Biochemist: A tryptophan on a strand of our target, a GLPGLI family protein from Bacteroidota, meets both CDR2 and CDR3 of the starting nanobody.

The target sequence is MKKIYTLLLLSFFALTAAAQTDTTTNSKKLTKAETEEFFTTAFKKKNLINFPIFRAYTYHDKSGTYYVALSESADTVNKEKDTVNYTVKAFNFKVDKTTRVKKWEINDFKTPTVKGDEKESSIWFWTKYCEFKDLDGDGLIDPIIVYGTFGHEGYTDGRAKILVYYKGIKTAIRHQNSVVDATRKTQVDVTFYSLPAPIQTHIKELMEKMVKNKHAIFPTEYAEKMDKKAVSIGNE

The nanobody starts as QVQLQESGGGLVQAGGSLRLSCVASGRTISGDLMVWFRQAPGKERKFVAAILAGITSYAESVKGRFTISRDNAKNTVHLQMNSLKPEDTAVYYCHSMTKHALDQYWGKGTQVTVSS

Co-folded model of the target and the binder:
């Protein structure tokens, strides 16, 4: 009798785990039509979504269904109507039956031009590094949003920002690239070190990928310094 | 499928000029970051000039002598090199990086040799 119940419990648990894996989390990039269907002109106006949305996502987890919009200011810079971005905005909405509740937003800008010295020419989302996955297996999607700037000599002297939203709370890593070792600087929110270990590991792996792809140049021994929970990382 | 092809290199006397071209195929480059790099024998690849939309930047060593420009109708980026010096001798590479996806493409390079 007790052995039979133990076997049934183990079988039920295994079946429940498999079913939950199939249906607990998903994400996708929206088509243009799907984006326009959710982010209507009226909805955008009401929520002050005043930049073009170039990328949108939906995701579902055990807490519900969410929509994310990535928007960039598309500022005109010449008579030919070429654009760069002075400003980026992102928005996350949770669908609650008939209502749409804003959960977080991003609002950031390039360094302003000073006395004709253009330190940064544009800011944009790095969708290569943006992710919507359950990183720690708790059944909740942990969004990662990455964006950065193009500096004076290119991306090697611009900025990069890695944002992770854990249970709706933002944790950031903020990095200044430089061709000069001594001016490279990485700031890590202290809350990063309180994140679940799988999330910390995933973000460190993402930083390694950015180095391999030559999209960032972090300070010497940055990974070792993060193992020691450093919040301000530099070469000097 | 994306290809960048440089042309316009060659041998030139000091004080002379060359115009490099980089023609892209397989995608439209008008929205990309376009960069010229150069590599002298036994040296690391170094930044020369970049253009994003109408915004340009230059390495200090070439500022005032080199001009980067873009011809979107021909899907082409140019590097006008004036007042050339022997120190400008290098293989010049065209490079593109896409917005958002940060995909990177490299040309095969074109040799520039400046004789004294």
């Amino acid at each position: 009798m007790k052995k039979i119940y133990t076997l049934l419990l183990l079988s039920f648990f295994a079946l429940t785990a498999a079913a939950q894996t199939d249906t607990t989390t998903n994400s996708k990039k929206l088509t243009k039509a799907e984006t326009e269907e959710f982010f209507t002109t009226a909805f955008k106006k009401k929520n002050l979504i005043n930049f073009p949305i170039f990328r949108a996502y939906t995701y579902h987890d055990k807490s519900g269904t969410y929509y994310v919009a990535l928007s960039e200011s598309a500022d005109t810079v010449n008579k030919e109507k070429d654009t760069v971005n002075y400003t980026v905005k992102a928005f996350n909405f949770k669908v609650d039956k008939t209502t749409r509740v804003k959960k977080w937003e991003i609002n950031d800008f390039k360094t302003p031009t000073v006395k004709g010295d253009e330190k940064e020419s544009s800011i944009w989302f790095w969708t290569k590094y943006c992710e919507f996955k359950d990183l720690d297996g708790d059944g909740l999607i942990d969004p990662i949003i990455v964006y950065g700037t193009f500096g004076h000599e290119g991306y090697t002297d611009g900025r990069a920002k890695i944002l992770v939203y854990y249970k709706g709370i933002k944790t950031a890593i903020r990095h200044q690239n430089s061709v000069v070792d001594a001016t490279r600087k990485t700031q890590v929110d202290v809350t990063f070190y309180s994140l679940p270990a799988p999330i910390q590991t995933h973000i460190k792996e993402l930083m390694e990928k950015m180095v391999k792809n030559k999209h960032a140049i972090f300070p010497t021994e940055y990974a070792e310094k993060m193992d020691k929970k450093a919040v301000s990382i530099g070469n000097e | 499928q994306v290809q960048l092809q440089e042309s316009g290199g060659g041998l030139v006397q000091a004080g002379g000029s060359l115009r490099l071209s980089c023609v892209a195929s397989g995608r439209t480059i008008s929205g990309d970051l376009m960069v010229w790099f150069r590599q002298a024998p036994g040296k690391e690849r170094k930044f020369v000039a970049a253009i994003l939309a109408g915004i340009t930047s230059y390495a200090e060593s070439v500022k005032g002598r080199f001009t980067i420009s873009r011809d979107n109708a021909k899907n082409t980026v140019h590097l006008q090199m004036n007042s050339l010096k022997p120190e400008d001798t290098a293989v010049y590479y065209c490079h593109s990086m896409t917005k958002h996806a940060l995909d990177q493409y490299w040309g095969k390079g074109t040799q520039v040799t400046v004789s004294s």

How are edits to this binder judged?

Structural biologist: Every structure and every change in binding comes from computation, and none is measured.

Biochemist: What does Ser57Leu do in CDR2?

Structural biologist: It ranks far worse than the start. Serine rests against target His152 and hydrogen-bonds to its backbone. Leucine touches target His152 and Glu153 but cannot make that bond. New polar contacts elsewhere apparently fail to compensate.

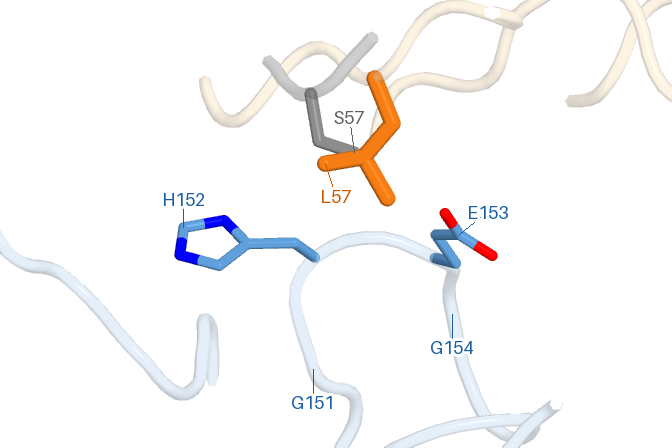
Ser57Leu, with the old side chain gray, the new one orange, and target residues including His152 and Glu153 blue. These views use one predicted model apiece and draw its polar contacts as dashes; the discussion ignores those that don't recur across predictions.

Biochemist: And Ser57Ile + Tyr58Phe + Gln104Lys?

Structural biologist: That scores far below the start. It replaces side chains that hydrogen-bond to the target backbone, Ser57 at His152 and CDR3's Gln104 at Asn213. The binder cannot be placed reliably, so its new contacts are unknown.

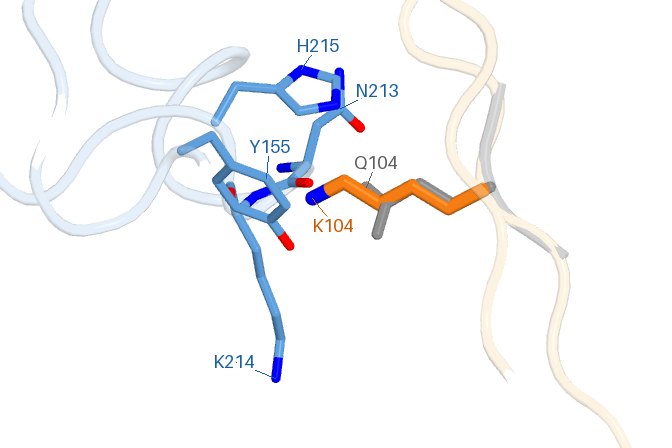
Gln104Lys overlaid on the earlier pose, near target Asn213 and Lys214.

Biochemist: How about Leu52Lys + Gly54Leu + Gln104Leu?

Structural biologist: It is predicted to weaken binding greatly, and no dependable pose emerges. CDR2's Leu52 normally lies against target Val84 and Trp124, where a charge may be unwelcome, but the edits cannot be separated.

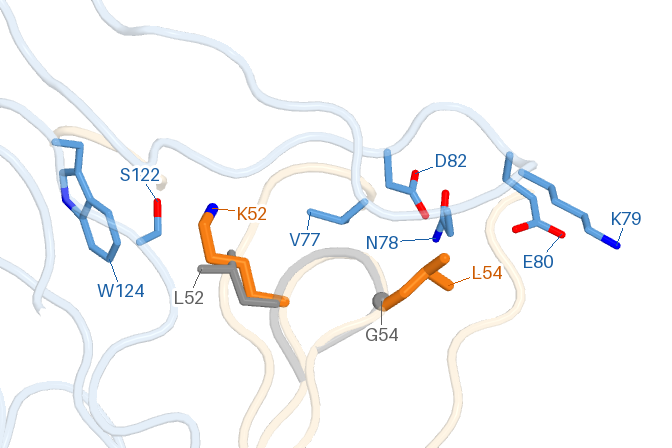
Leu52Lys + Gly54Leu overlaid on the earlier pose, near target Asn78, Asp82 and Trp124.

Biochemist: What comes of Leu33Ile + Tyr58Phe + Met97Leu?

Structural biologist: The design ranks level with the start, which stays. In CDR1, Ile33 keeps target Phe150 and adds Trp124, which binder Leu52 loses. Phe58 still grazes target His152, and Leu97 keeps target Tyr155. Similar side chains seem to do similar work.

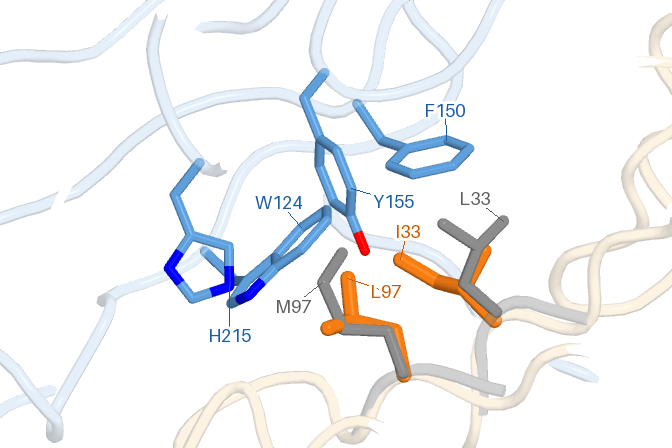
Leu33Ile + Met97Leu beside target Trp124, Phe150 and Tyr155.

Biochemist: And Leu33Phe?

Structural biologist: The modelled interface improves, making this the best design so far. The ring keeps target Phe150 and reaches Glu153 and Gly154, while binder framework Asn72 gains a hydrogen bond to target Asp82. Broader packing plausibly explains the gain.

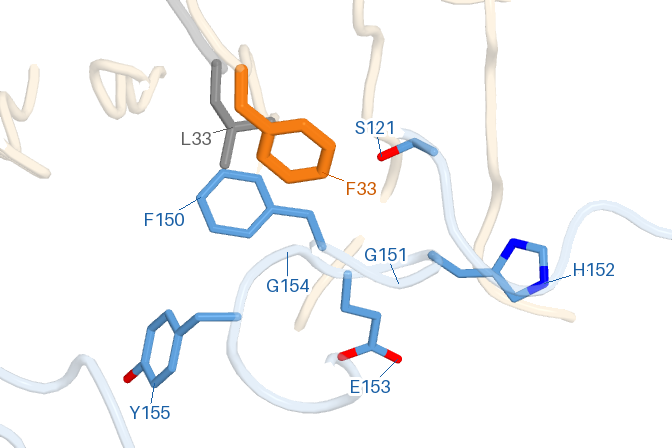
Leu33Phe beside target Phe150, Glu153 and Gly154.

Biochemist: With Phe33 carried forward, what does Ser57Asn do?

Structural biologist: It scores about the same and is not kept. Asparagine still hydrogen-bonds to target His152, though binder Asn72 loses its bond. A small polar residue seems to suit this spot.

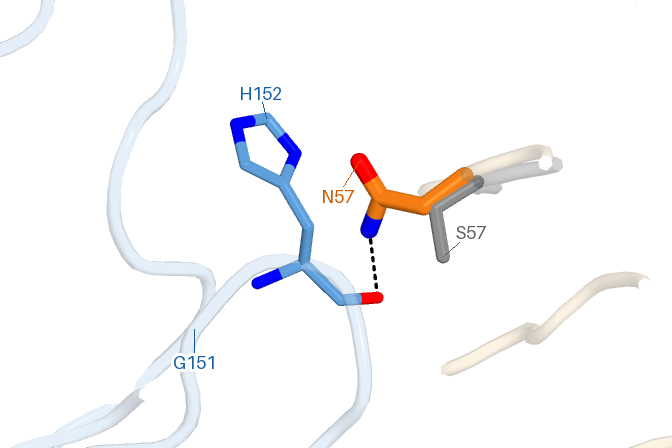
Ser57Asn beside target Gly151 and His152.

Biochemist: What about Phe33Leu + His100Arg + Ala101Pro?

Structural biologist: It ranks far worse, with no trustworthy pose. Besides undoing Phe33, it alters the CDR3 stretch where His100 pairs with the backbone of target Thr127 and Lys128. Proline might distort that pairing, but its effect is not isolated.

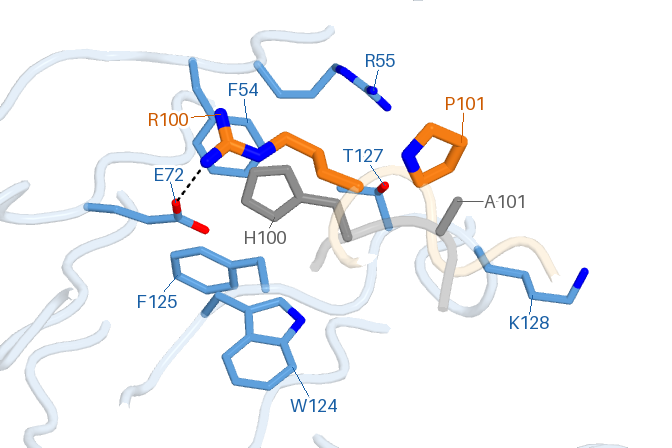
His100Arg + Ala101Pro with target Glu72, Thr127 and Lys128.

Biochemist: And Ala50Asn + Ile55Thr + His100Tyr?

Structural biologist: The modelled interface deteriorates sharply. Like histidine, Tyr100 sits against target Phe54 and Trp124 and bonds to Glu72, but the backbone bonds to Thr127 and Lys128 vanish. Thr55 gives up isoleucine's packing against target Val84 and Ser121. Asn50 gains a bond to the backbone of target His152 as Ser57 loses its own. Any of these losses could matter.

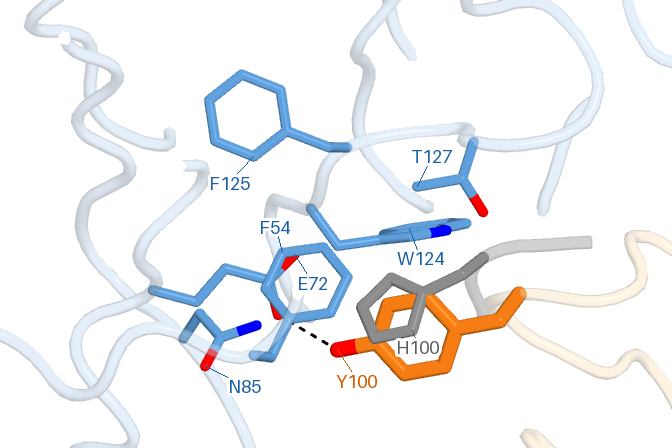
His100Tyr among target Phe54, Glu72, Trp124 and Thr127.

Biochemist: How does His100Arg fare alone?

Structural biologist: It scores below the best design so far. Arginine keeps the backbone pairing and forms a salt bridge with target Glu72, yet no longer fits against Trp124 and Thr127. The histidine's compact shape may matter more than added charge.

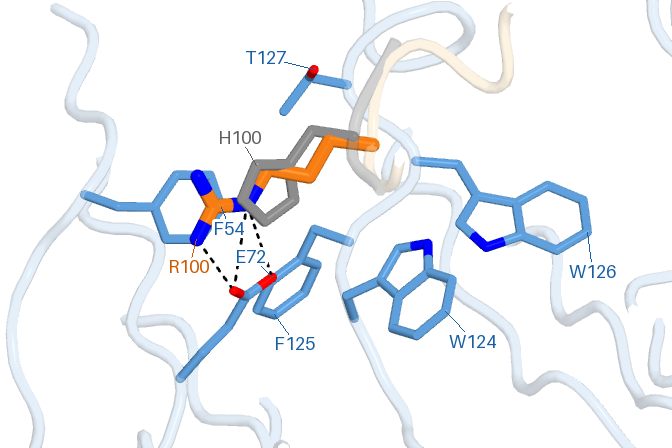
His100Arg among target Phe54, Glu72, Trp124 and Thr127.

Biochemist: What happens with Leu102Tyr in CDR3?

Structural biologist: Predicted binding weakens greatly. Leucine nestles against target Trp126 and His215, with a backbone hydrogen bond to the latter. Tyrosine may be too bulky there, though there is no reliable pose to show it.

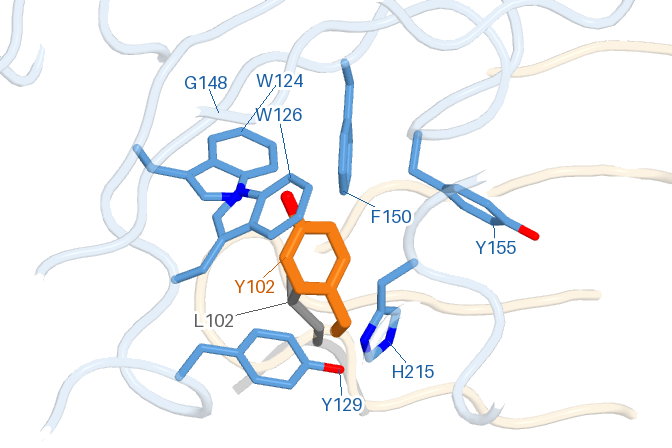
Leu102Tyr overlaid on the earlier pose, near target Trp126, Tyr129 and His215.

Biochemist: And Met97Phe, in the same loop?

Structural biologist: The ranking hardly moves, so methionine stays. Either side chain lies against target Phe150 and Tyr155, suggesting that this aromatic patch accepts different hydrophobic shapes.

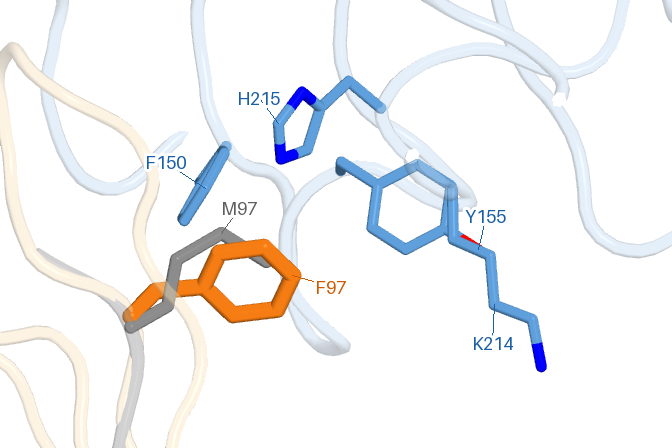
Met97Phe beside target Phe150 and Tyr155.

Biochemist: What does Lys99Pro do?

Structural biologist: It scores about level and is not adopted. Proline keeps contact with target Trp124 but, lacking an amide hydrogen, drops the backbone bond to it. Binder Leu102 picks up target Phe150, perhaps offsetting that.

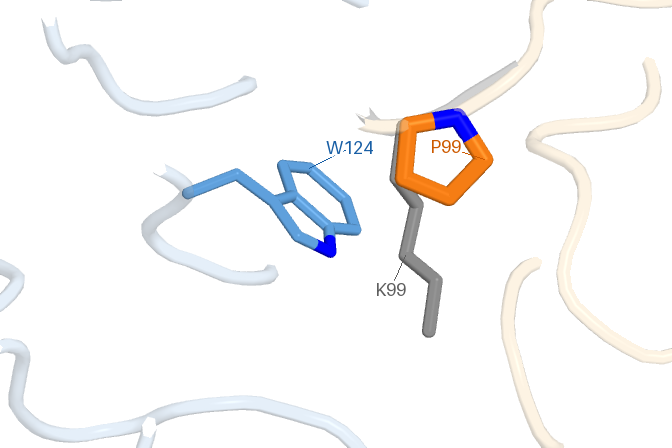
Lys99Pro beside target Trp124.

Biochemist: How about Phe33His + Ile55Pro + His100Tyr?

Structural biologist: That ranks far worse. It replaces residues touching target Phe150, Val84 and Trp124 across all the CDRs. The resulting placement is too uncertain to explain the drop through contacts.

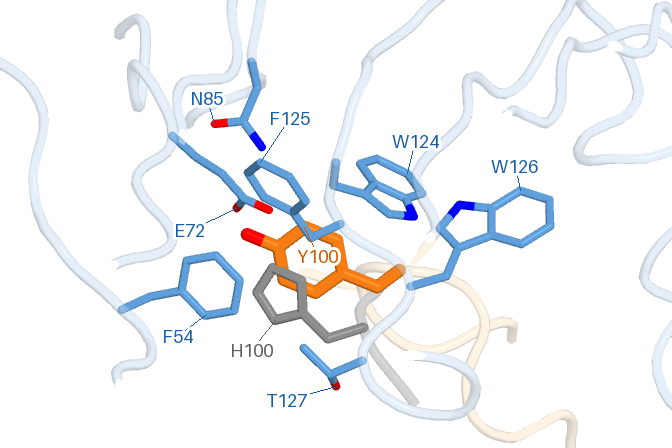
His100Tyr overlaid on the earlier pose, near target Phe54, Glu72 and Trp124.

Biochemist: And Phe33Pro + Gly54Asn + Ala101Glu?

Structural biologist: It is predicted to strengthen binding and becomes the best design so far. Pro33 keeps target Phe150 and trades Glu153 and Gly154 for Trp124. Where glycine and alanine only brush the target, Asn54 hydrogen-bonds to the backbone of target Val77, and Glu101 makes a salt bridge with target Arg55 and a hydrogen bond to Thr127. Binder Tyr58 and Leu102 gain contacts too. No single edit can take the credit.

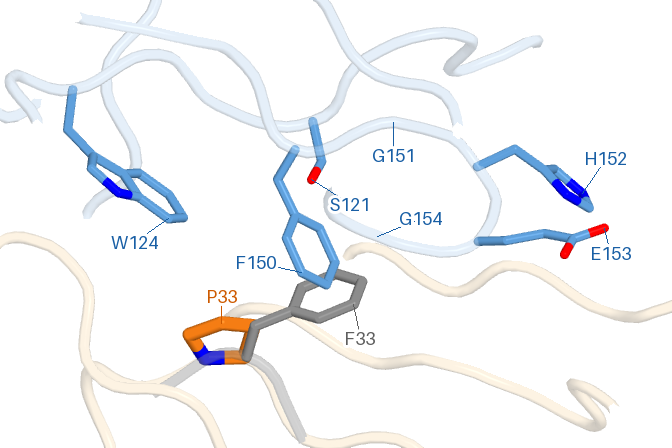
Phe33Pro beside target Trp124, Phe150 and Glu153.

Biochemist: From there, what does Ala50Tyr + Leu52Trp + Ser57Tyr do?

Structural biologist: It scores far below that design. Tyr50 and Trp52 both lean on target Phe150, but position 52 loses target Val84. Tyr57 bonds to target His152, yet the backbone bonds linking that residue to binder Ser57 and Tyr58 disappear. The large rings may crowd CDR2 out of position.

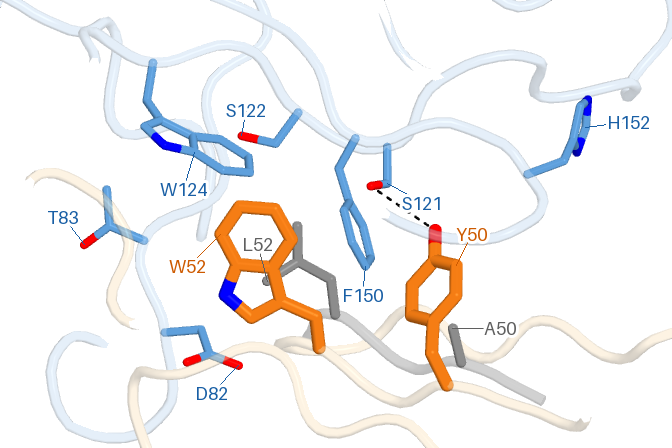
Ala50Tyr + Leu52Trp beside target Ser121, Trp124 and Phe150.

Biochemist: And Glu101Asp?

Structural biologist: It ranks about the same, so glutamate stays. The shorter aspartate loses the salt bridge to target Arg55 and the bond to Thr127, which suggests that neither is essential to the earlier gain.

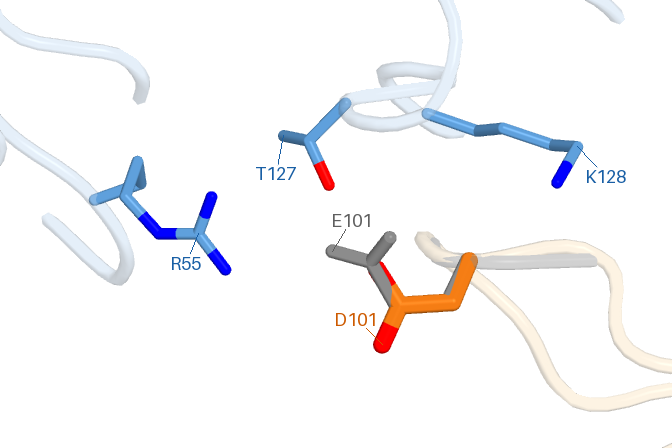
Glu101Asp beside target Arg55, Thr127 and Lys128.

Biochemist: Which design is best overall?

Structural biologist: The one carrying Leu33Pro + Gly54Asn + Ala101Glu relative to the start. It ranks better than the start, and its interface is predicted with confidence.

Its sequence is QVQLQESGGGLVQAGGSLRLSCVASGRTISGDPMVWFRQAPGKERKFVAAILANITSYAESVKGRFTISRDNAKNTVHLQMNSLKPEDTAVYYCHSMTKHELDQYWGKGTQVTVSS

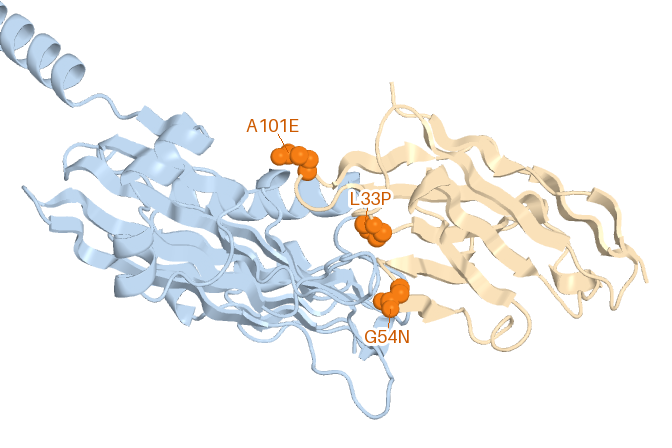
The whole complex, with the target pale blue, the binder pale orange, and the side chains from Leu33Pro + Gly54Asn + Ala101Glu as orange spheres.

Biochemist: So what does this target want from a binder?

Structural biologist: The predictions favor a CDR3 with His100 fitted among target Phe54, Glu72 and Trp124, its backbone paired with Thr127 and Lys128, and with Leu102 against target Trp126 and His215. In CDR2, they favor serine or asparagine at 57 to bond with target His152, and the leading designs keep hydrophobic Leu52 and Ile55 over target Val84.

Binder position 33 does well with a nonpolar ring against target Phe150, either phenylalanine or proline in company with Asn54 and an acidic residue at 101. Position 97 accepts several hydrophobic side chains against target Tyr155. The predictions argue against leucine at 57, arginine at 100, tyrosine at 102, and loading CDR2 with several large aromatics at once.